# A nanobody against an SCP-like extracellular protein

The surface this nanobody covers combines a stretch of helix, some strand residues and the loops beside them. It belongs to an SCP-like extracellular protein from Alphaproteobacteria, and the sequence here may be a single domain of it.

Target: MRILPVLAVLLLATPAAAQEPFASRVLDAHNSERAAVGTAPLTWSEPLERDAQAWAETLARKGGGLEHADQRGQGENLWMGPANAYSVEQMVAGWAAEKRYYSPGVFADVVQSGNVVGHYTQIVWRSTTEVGCAVARAAENEVLVCRYGPPGNYIGKTAY

Starting nanobody (VHH): EVQLVESGGGVVQPGGSLRLSCVASRITFSGSLMAWYRQTPGNQRDWLATIDHFGLTAYADSVKGRFTVSRDNAKNTVYLQMNSLRPEDTALYYCRDFYYGYWGQGTLVTVSS

A model of the two together, with the target as the first chain:
């Protein structure tokens, strides 16, 4: 009697199935949120990715807190935490969870009623068309930087 | 400027429980991932737990199932509930904010019979 069920069920048990490329995972996380509010999907930008990489490496080497880069005409979302503890999907979900504090309508500030909403509003910002992100690690820390073009979070405009 | 102040440390018997608090000023909790670390003499700080602004948690294997991190945004406070304490949990416990990169001064936990 062969133990076919074990072999067939575990037809490779795809343990560590190959993960989708980083860009696709980041795009899927962003575009799921955009679909939910009716804004058009973002596309990946290699120039924004390169700018994100440079800043992520800078922040990772400094080892301190988060710091926005200079005014380069790009939107920017930042994440830092312990290395190897969070997936990129969880990092983006942390930004997107700010939607529970966001009051739809004219955007007045990245902070509303004592709560940060500006990461989420950038994710769903209607006029933003491109995103590029990178992760860097140094010592015990991991940094995600995402850059957006055109930038969002203009006071007096609607996010969606 | 962000200030982080830990409290709730003390002496407890093995198997006991403690609840640590970290009170933060000027942190916007919606954008801040908060963490607990501990340190024994002569060693680097060890990461224990994190909680993000919407309550997603992560734990080091050494404390998973025994420690629970939580937050109360209305009080600008992060908690570490420590259960089933062991002598090897004796350490100085720190909270950390990843947004500004500040550390608290620490609170001492001693687990001894």
């Amino acid at each position: 009697m062969r133990i076919l069920p074990v072999l067939a069920v575990l037809l490779l048990a795809t343990p560590a199935a190959a993960q989708e490329p980083f860009a696709s995972r980041v795009l899927d996380a962003h575009n799921s949120e955009r679909a939910a509010v009716g804004t058009a999907p973002l596309t990946w930008s290699e120039p924004l990715e390169r700018d994100a990489q440079a800043w992520a490496e800078t922040l990772a080497r400094k080892g301190g807190g988060l710091e926005h880069a200079d005014q380069r005409g790009q939107g920017e979302n930042l994440w830092m935490g312990p290395a190897n503890a969070y997936s990129v999907e969880q990092m983006v979900a942390g930004w997107a969870a700010e939607k529970r504090y966001y009051s739809p309508g004219v955007f007045a500030d990245v902070v509303q009623s004592g709560n940060v909403v500006g990461h989420y509003t950038q994710i769903v910002w209607r006029s933003t068309t491109e995103v590029g992100c990178a992760v860097a690690r140094a010592a015990e820390n991991e940094v995600l930087v995402c850059r957006y073009g055109p930038p969002g979070n203009y006071i007096g405009k609607t996010a969606y | 400027e962000v200030q982080l102040v830990e409290s709730g440390g003390g002496v407890v018997q093995p198997g006991g429980s403690l609840r640590l608090s970290c009170v933060a000023s000027r942190i916007t909790f919606s954008g801040s991932l908060m963490a607990w670390y501990r340190q024994t003499p002569g060693n680097q700080r060890d990461w224990l737990a994190t909680i993000d602004h919407f309550g997603l948690t992560a734990y080091a294997d050494s404390v998973k199932g025994r420690f629970t991190v939580s937050r109360d945004n209305a009080k600008n406070t992060v908690y570490l509930q420590m259960n089933s304490l062991r002598p090897e949990d004796t350490a100085l416990y720190y909270c950390r904010d990843f947004y500004y990169g500040y550390w608290g001064q620490g609170t001492l936990v001693t687990v001894s019979s």

All structures and outcomes here are computed predictions, with no binding measured. Numbering is sequential along each chain and follows no antibody scheme. Each step makes one or two swaps in the reference, the best design so far. Target residues are labelled as such, and all others are the binder's.

## CDR2 and the target helix

The first swap is D52T in CDR2, where Asp52 only grazes target Gly94. Predicted affinity rises, and this becomes the reference. Thr52 packs against target Tyr86, while Ala58 picks up target Ala85. A neutral side chain with a methyl group probably suits the aromatic ring better than a carboxylate does.

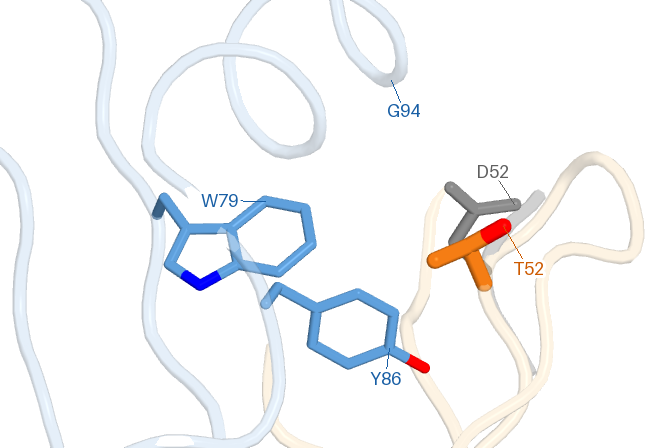
D52T, with the old side chain gray, the new one orange, and target Trp79, Tyr86 and Gly94 blue. Only one of the repeated predictions is pictured each time, with dashes for its possible hydrogen bonds; the text counts only contacts that most of the models share.

Next come F54K and L56F together. Phe54 rests on target Ala97, while Leu56 lies against target Tyr86 and Gln90 and hydrogen-bonds to that tyrosine through its backbone. The pair scores far below the reference and cannot be placed confidently. Either the new charge or the added bulk could be responsible.

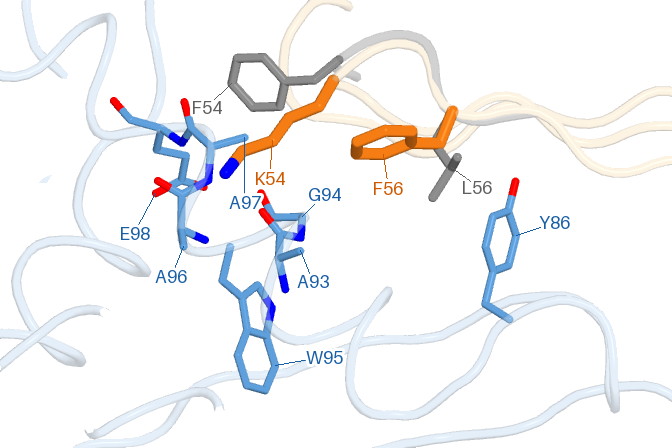
F54K and L56F laid onto the earlier pose, near target Tyr86 and Ala93 through Glu98.

## CDR1 and CDR3 near the strands and loops

T28S changes a CDR1 residue that just brushes target Gly114. Predicted binding is essentially unchanged, and the reference keeps Thr28. The serine makes no steady contact, suggesting that the missing methyl contributes little.

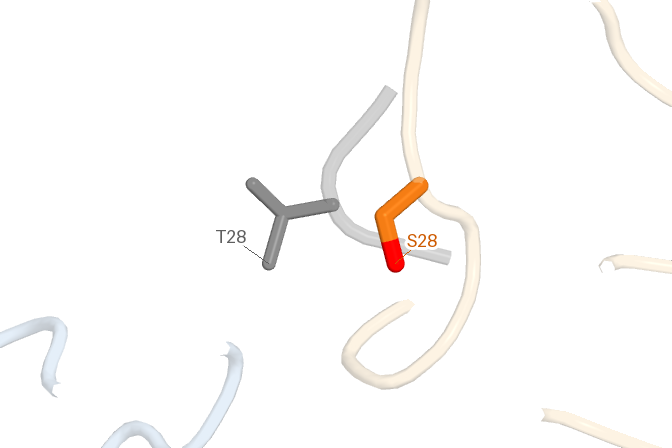
T28S, with the old binder laid onto the new pose and no target residue close enough to draw.

L33A shortens the CDR1 side chain that sits on target Trp79. This is predicted to impair binding. Ala33 scarcely reaches target Met80, and contacts shift elsewhere, including new hydrogen bonds from Ser30 to the target Gly114 backbone and from His53 to target Glu98. These apparently cannot make up for leaving the tryptophan uncovered.

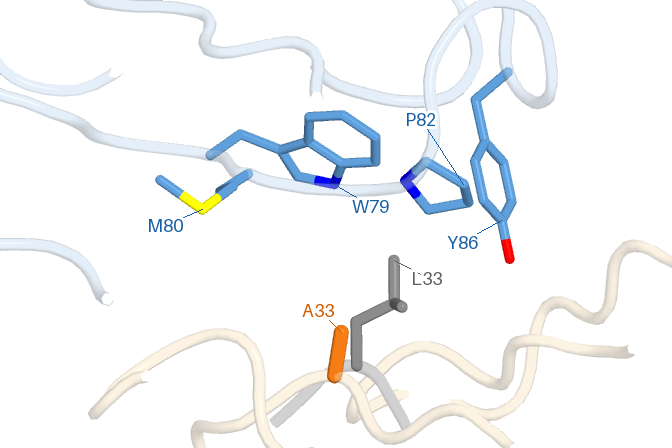
L33A beside target Trp79, Met80, Pro82 and Tyr86.

In CDR3, R96G removes an arginine that hydrogen-bonds to target Asn141. Predicted affinity falls. Gly96 has no lasting target contact, so the lost bond is a likely cause, perhaps along with a looser loop.

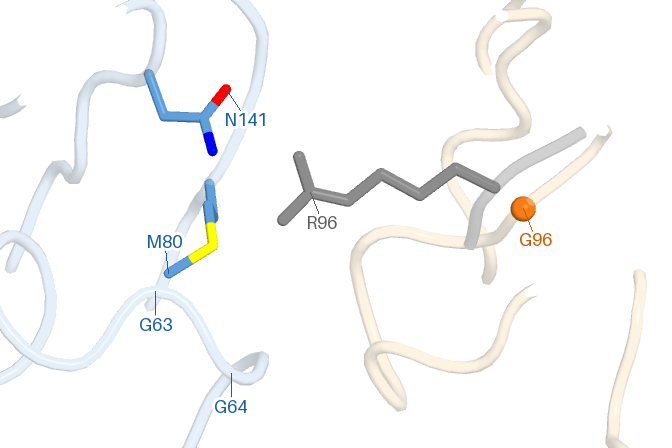
R96G with target Gly63, Gly64, Met80 and Asn141.

## Around target Ala97 and Trp79

F54Q puts an amide in place of the ring lying on target Ala97. The variant scores below the reference. Gln54 still reaches that alanine, though Ala58 loses target Ala85. A flexible polar chain probably covers this patch of helix less well than a flat hydrophobic ring.

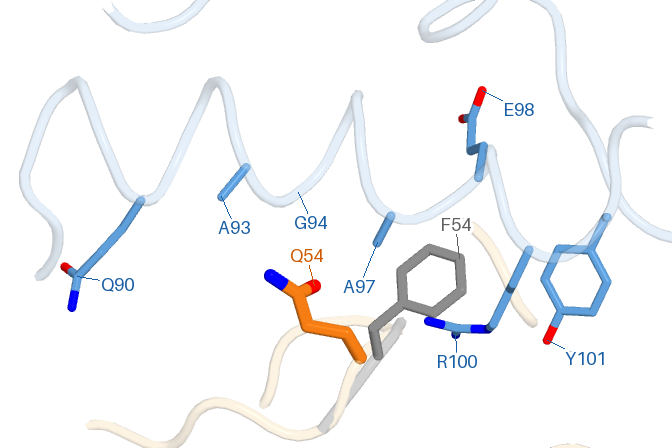
F54Q along the target helix, including Ala93, Gly94 and Ala97.

With L33K, a lysine replaces the leucine against target Trp79. Predicted affinity drops sharply. No reliable pose emerges, so any explanation is tentative, but burying a charge here could be costly.

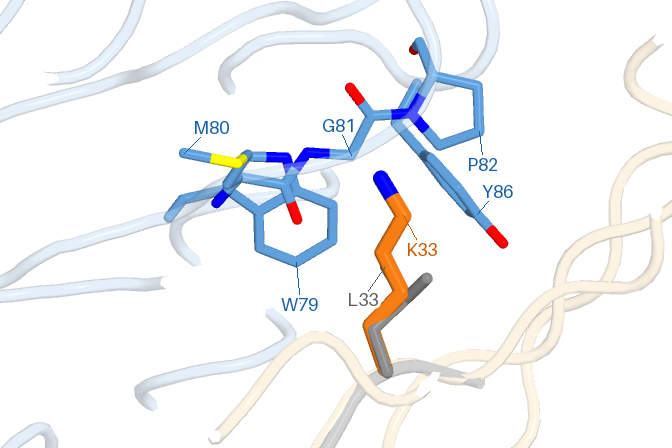
L33K laid onto the earlier pose, near target Trp79, Met80, Gly81, Pro82 and Tyr86.

The following step combines L33Q with T57P. Leu33 leans on target Trp79, and Thr57 in CDR2 skims target Tyr86. The pair scores above the reference, and both swaps are carried forward. Gln33 keeps the tryptophan contact and adds a hydrogen bond to the target Met80 backbone, while Pro57 remains peripheral. Arg96 gains a bond to the target Gly64 backbone, Thr50 now bonds to target Tyr86 through its own backbone, and Ala58 lets go of target Ala85.

Glutamine has the reach that alanine lacks without lysine's charge, which would fit all the results at position 33. Proline may also stiffen CDR2, however, so neither swap can take the credit alone.

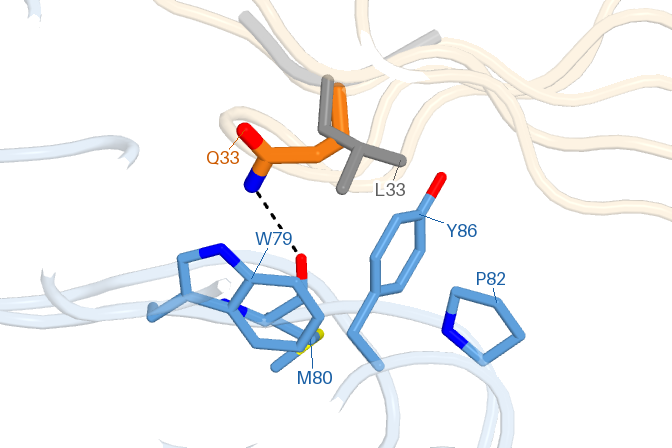
L33Q among target Trp79, Met80, Pro82 and Tyr86.

## Target Tyr86 and the glycine-rich loop

L56V and G101E arrive together. Leu56 contacts target Tyr86 and Gln90, and Gly101 in CDR3 lightly touches target Gly64 and Gly65. The combination is predicted to impair binding. Val56 holds the tyrosine but loses the glutamine. Glu101 presses on target Gly64, and Arg96 loses its bonds to the backbone of target Gly63 and Gly64. Either site could account for the decline.

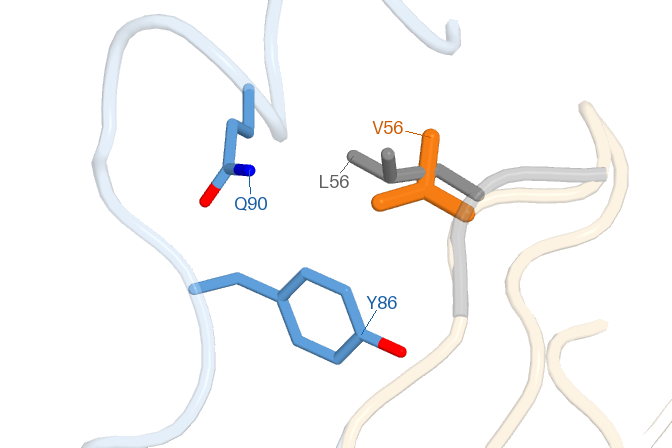
L56V next to target Tyr86 and Gln90.

P57F introduces an aromatic ring where proline hardly meets target Tyr86. Predicted affinity falls. Phe57 engages the tyrosine no more closely, Thr50 loses its backbone bond to it, and His53 stops packing against target Gly94. Proline may therefore matter mainly for the shape of the loop.

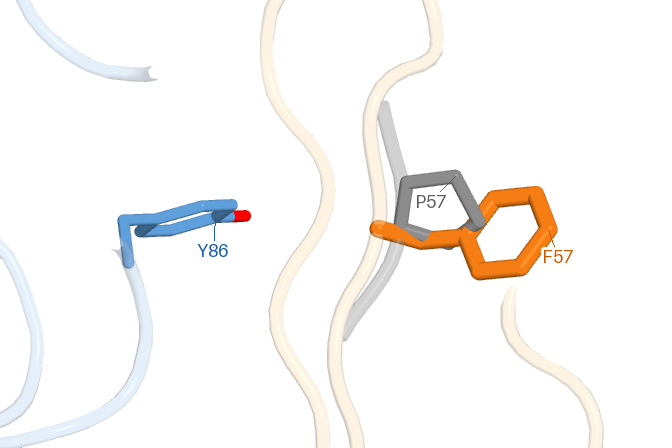
P57F beside target Tyr86.

F54R and Y99R add an arginine each to CDR2 and CDR3. Phe54 covers target Gly94 and Ala97, and Tyr99 shares a backbone-to-backbone hydrogen bond with target Leu66. This variant scores far below the reference, and its placement is uncertain. Losing the ring at position 54 may hurt, as it does with glutamine, but the two swaps cannot be separated.

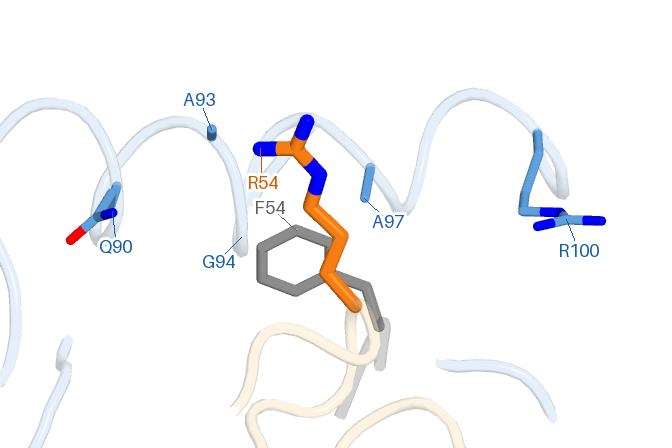
F54R with target Gln90, Ala93, Gly94, Ala97 and Arg100.

A58M enlarges a CDR2 residue that nestles against target Tyr86 and bonds to it through the backbone. The swap is predicted to impair binding severely. Met58 still touches the ring but lacks that hydrogen bond. Gln33 loses its bond to target Met80, and His53 gives up packing against target Gly94 while gaining a bond to target Glu98. The longer side chain probably nudges the binder out of position.

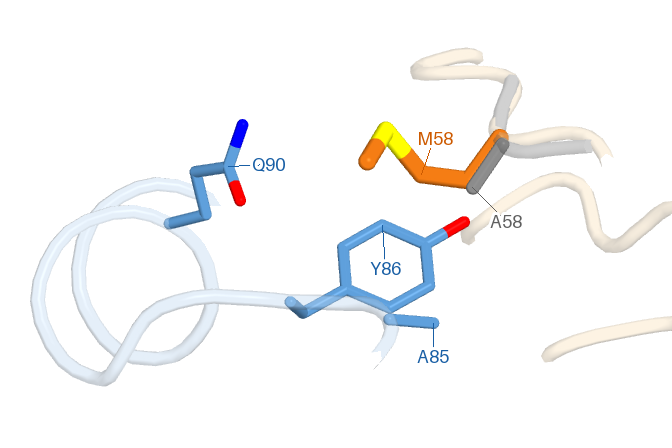
A58M near target Ala85, Tyr86 and Gln90.

## Around target Pro82

L56T is paired with F98L. Leu56 sits against target Tyr86 and Gln90, while Phe98 in CDR3 spans target Met80, Gly81 and Pro82. Predicted affinity falls steeply, and there is no dependable pose to inspect. Both swaps remove hydrophobic surface, so either might contribute.

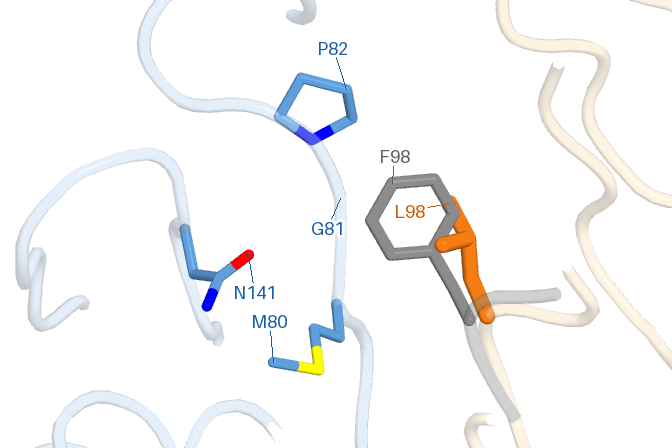
F98L from the paired swap, with target Met80, Gly81, Pro82 and Asn141.

Then comes F98L alone, replacing the ring across that same strand. It too scores far below the reference. Leu98 reaches only target Met80, Arg96 loses its bond to target Asn141, and framework Trp47 loses target Ala85. This swap suffices for a large loss, probably because a flat ring lies over the glycine in a way that branched leucine cannot. The effect of L56T remains unknown.

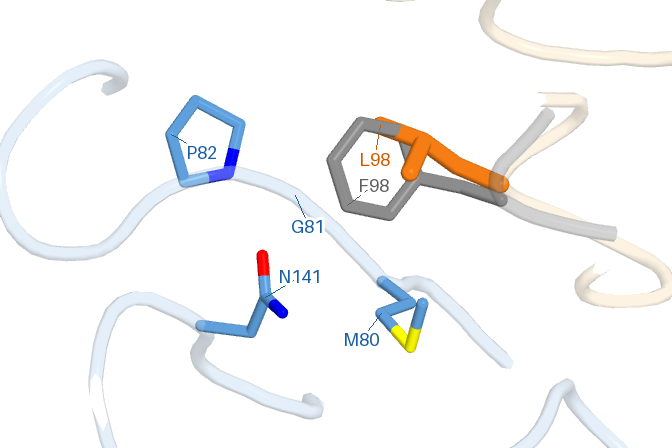
F98L alone, with target Met80, Gly81, Pro82 and Asn141.

T50I alters a CDR2 residue that contacts target Pro82 and Tyr86 and makes a backbone hydrogen bond to the latter. The result is a fall in predicted affinity. Ile50 keeps both packing contacts and Ala58 regains target Ala85, but the hydrogen bond disappears. The extra bulk may disturb the fit around the tyrosine.

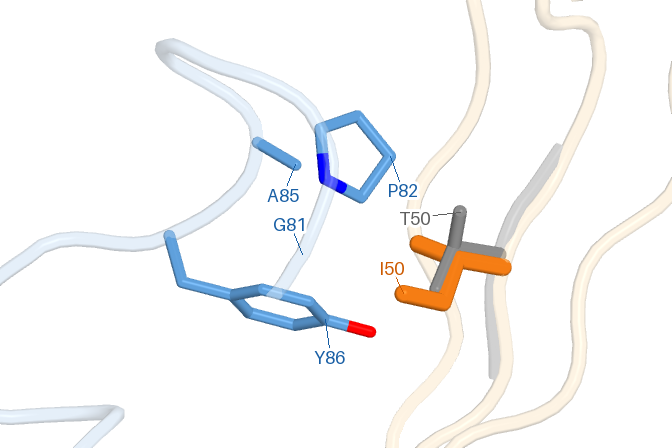
T50I among target Gly81, Pro82, Ala85 and Tyr86.

## The helix face and the CDR3 contacts

H53S trims a CDR2 histidine that lies against target Gly94 and hydrogen-bonds to its backbone. The swap is predicted to improve binding and joins the reference. Ser53 only grazes that glycine, so the contacts do not explain the gain. Relief of crowding is one possibility.

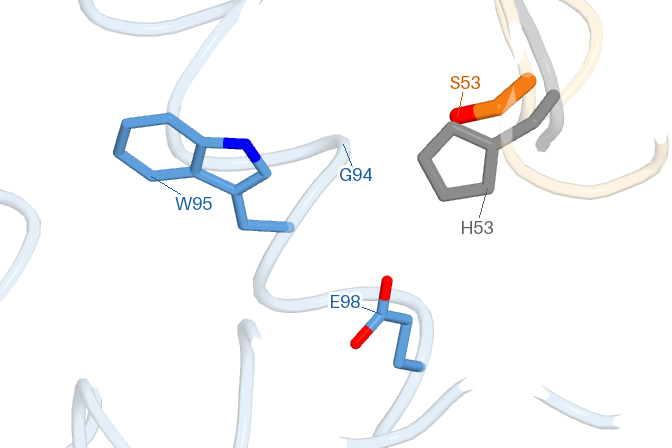
H53S near target Gly94, Trp95 and Glu98.

G101T adds a side chain where glycine brushes target Gly64 and Gly65. It scores below the reference. Thr101 bonds to the target Gly65 backbone, but Arg96 loses its bonds to target Gly63 and Gly64. The same loss accompanies G101E, suggesting that a side chain here displaces the arginine.

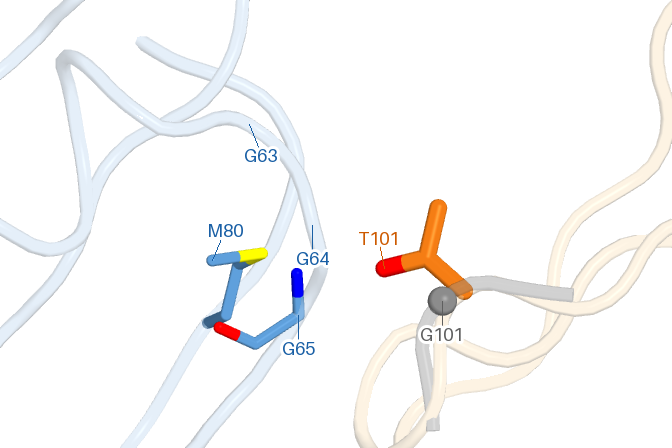
G101T beside target Gly63, Gly64, Gly65 and Met80.

F54Y and F98W enlarge two aromatics. Phe54 covers target Ala93, Gly94 and Ala97, and Phe98 covers target Met80 through Pro82. Together they are predicted to impair binding. Both new rings retain those contacts, with Tyr54 also bonding to the target Gln90 backbone and Trp98 reaching target Asn141. Arg96 loses its bond to that asparagine, possibly through crowding by the tryptophan, though neither swap is tested alone.

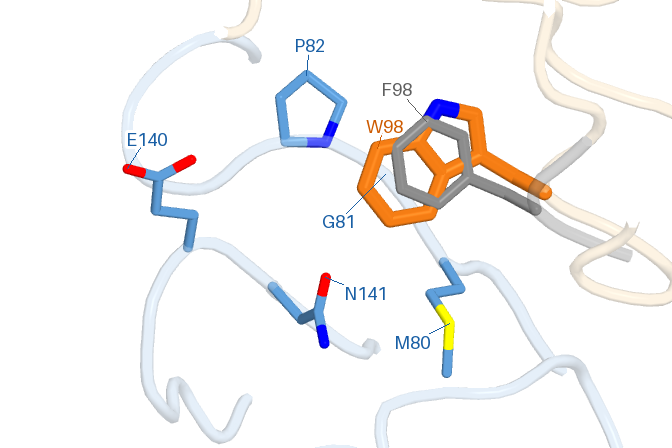
F98W with target Met80, Gly81, Pro82, Glu140 and Asn141.

## The interface as a whole

The best design carries L33Q, D52T, H53S and T57P. It scores far above the starting nanobody, and its interface is predicted with confidence.

Final nanobody: EVQLVESGGGVVQPGGSLRLSCVASRITFSGSQMAWYRQTPGNQRDWLATITSFGLPAYADSVKGRFTVSRDNAKNTVYLQMNSLRPEDTALYYCRDFYYGYWGQGTLVTVSS

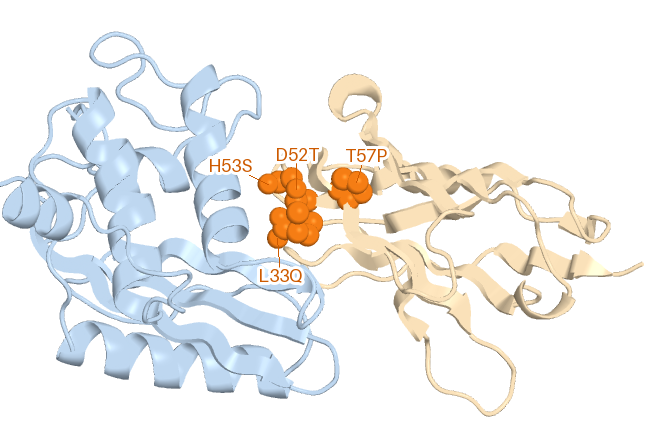
The final complex, with the target pale blue, the binder pale orange and the side chains that differ from the start as orange spheres.

The predictions favor phenylalanine at binder positions 54 and 98, lying over glycine-containing patches of the target helix and strand. Around target Tyr86 they favor compact residues, namely Thr50, Thr52 and Ala58, alongside Leu56, which is only ever varied in pairs. Position 33 appears to want an uncharged side chain long enough to reach target Trp79, with Gln33 plus Pro57 the best combination tried. Serine is preferred to histidine at 53.

In CDR3, the modelled interface uses Arg96 to link target Asn141 with the glycine-rich loop, and the Tyr99 backbone to pair with target Leu66. The predictions argue against alanine or lysine at 33, more bulk at 50 or 58, giving up either phenylalanine ring, and anything that disturbs Arg96, including a side chain at 101.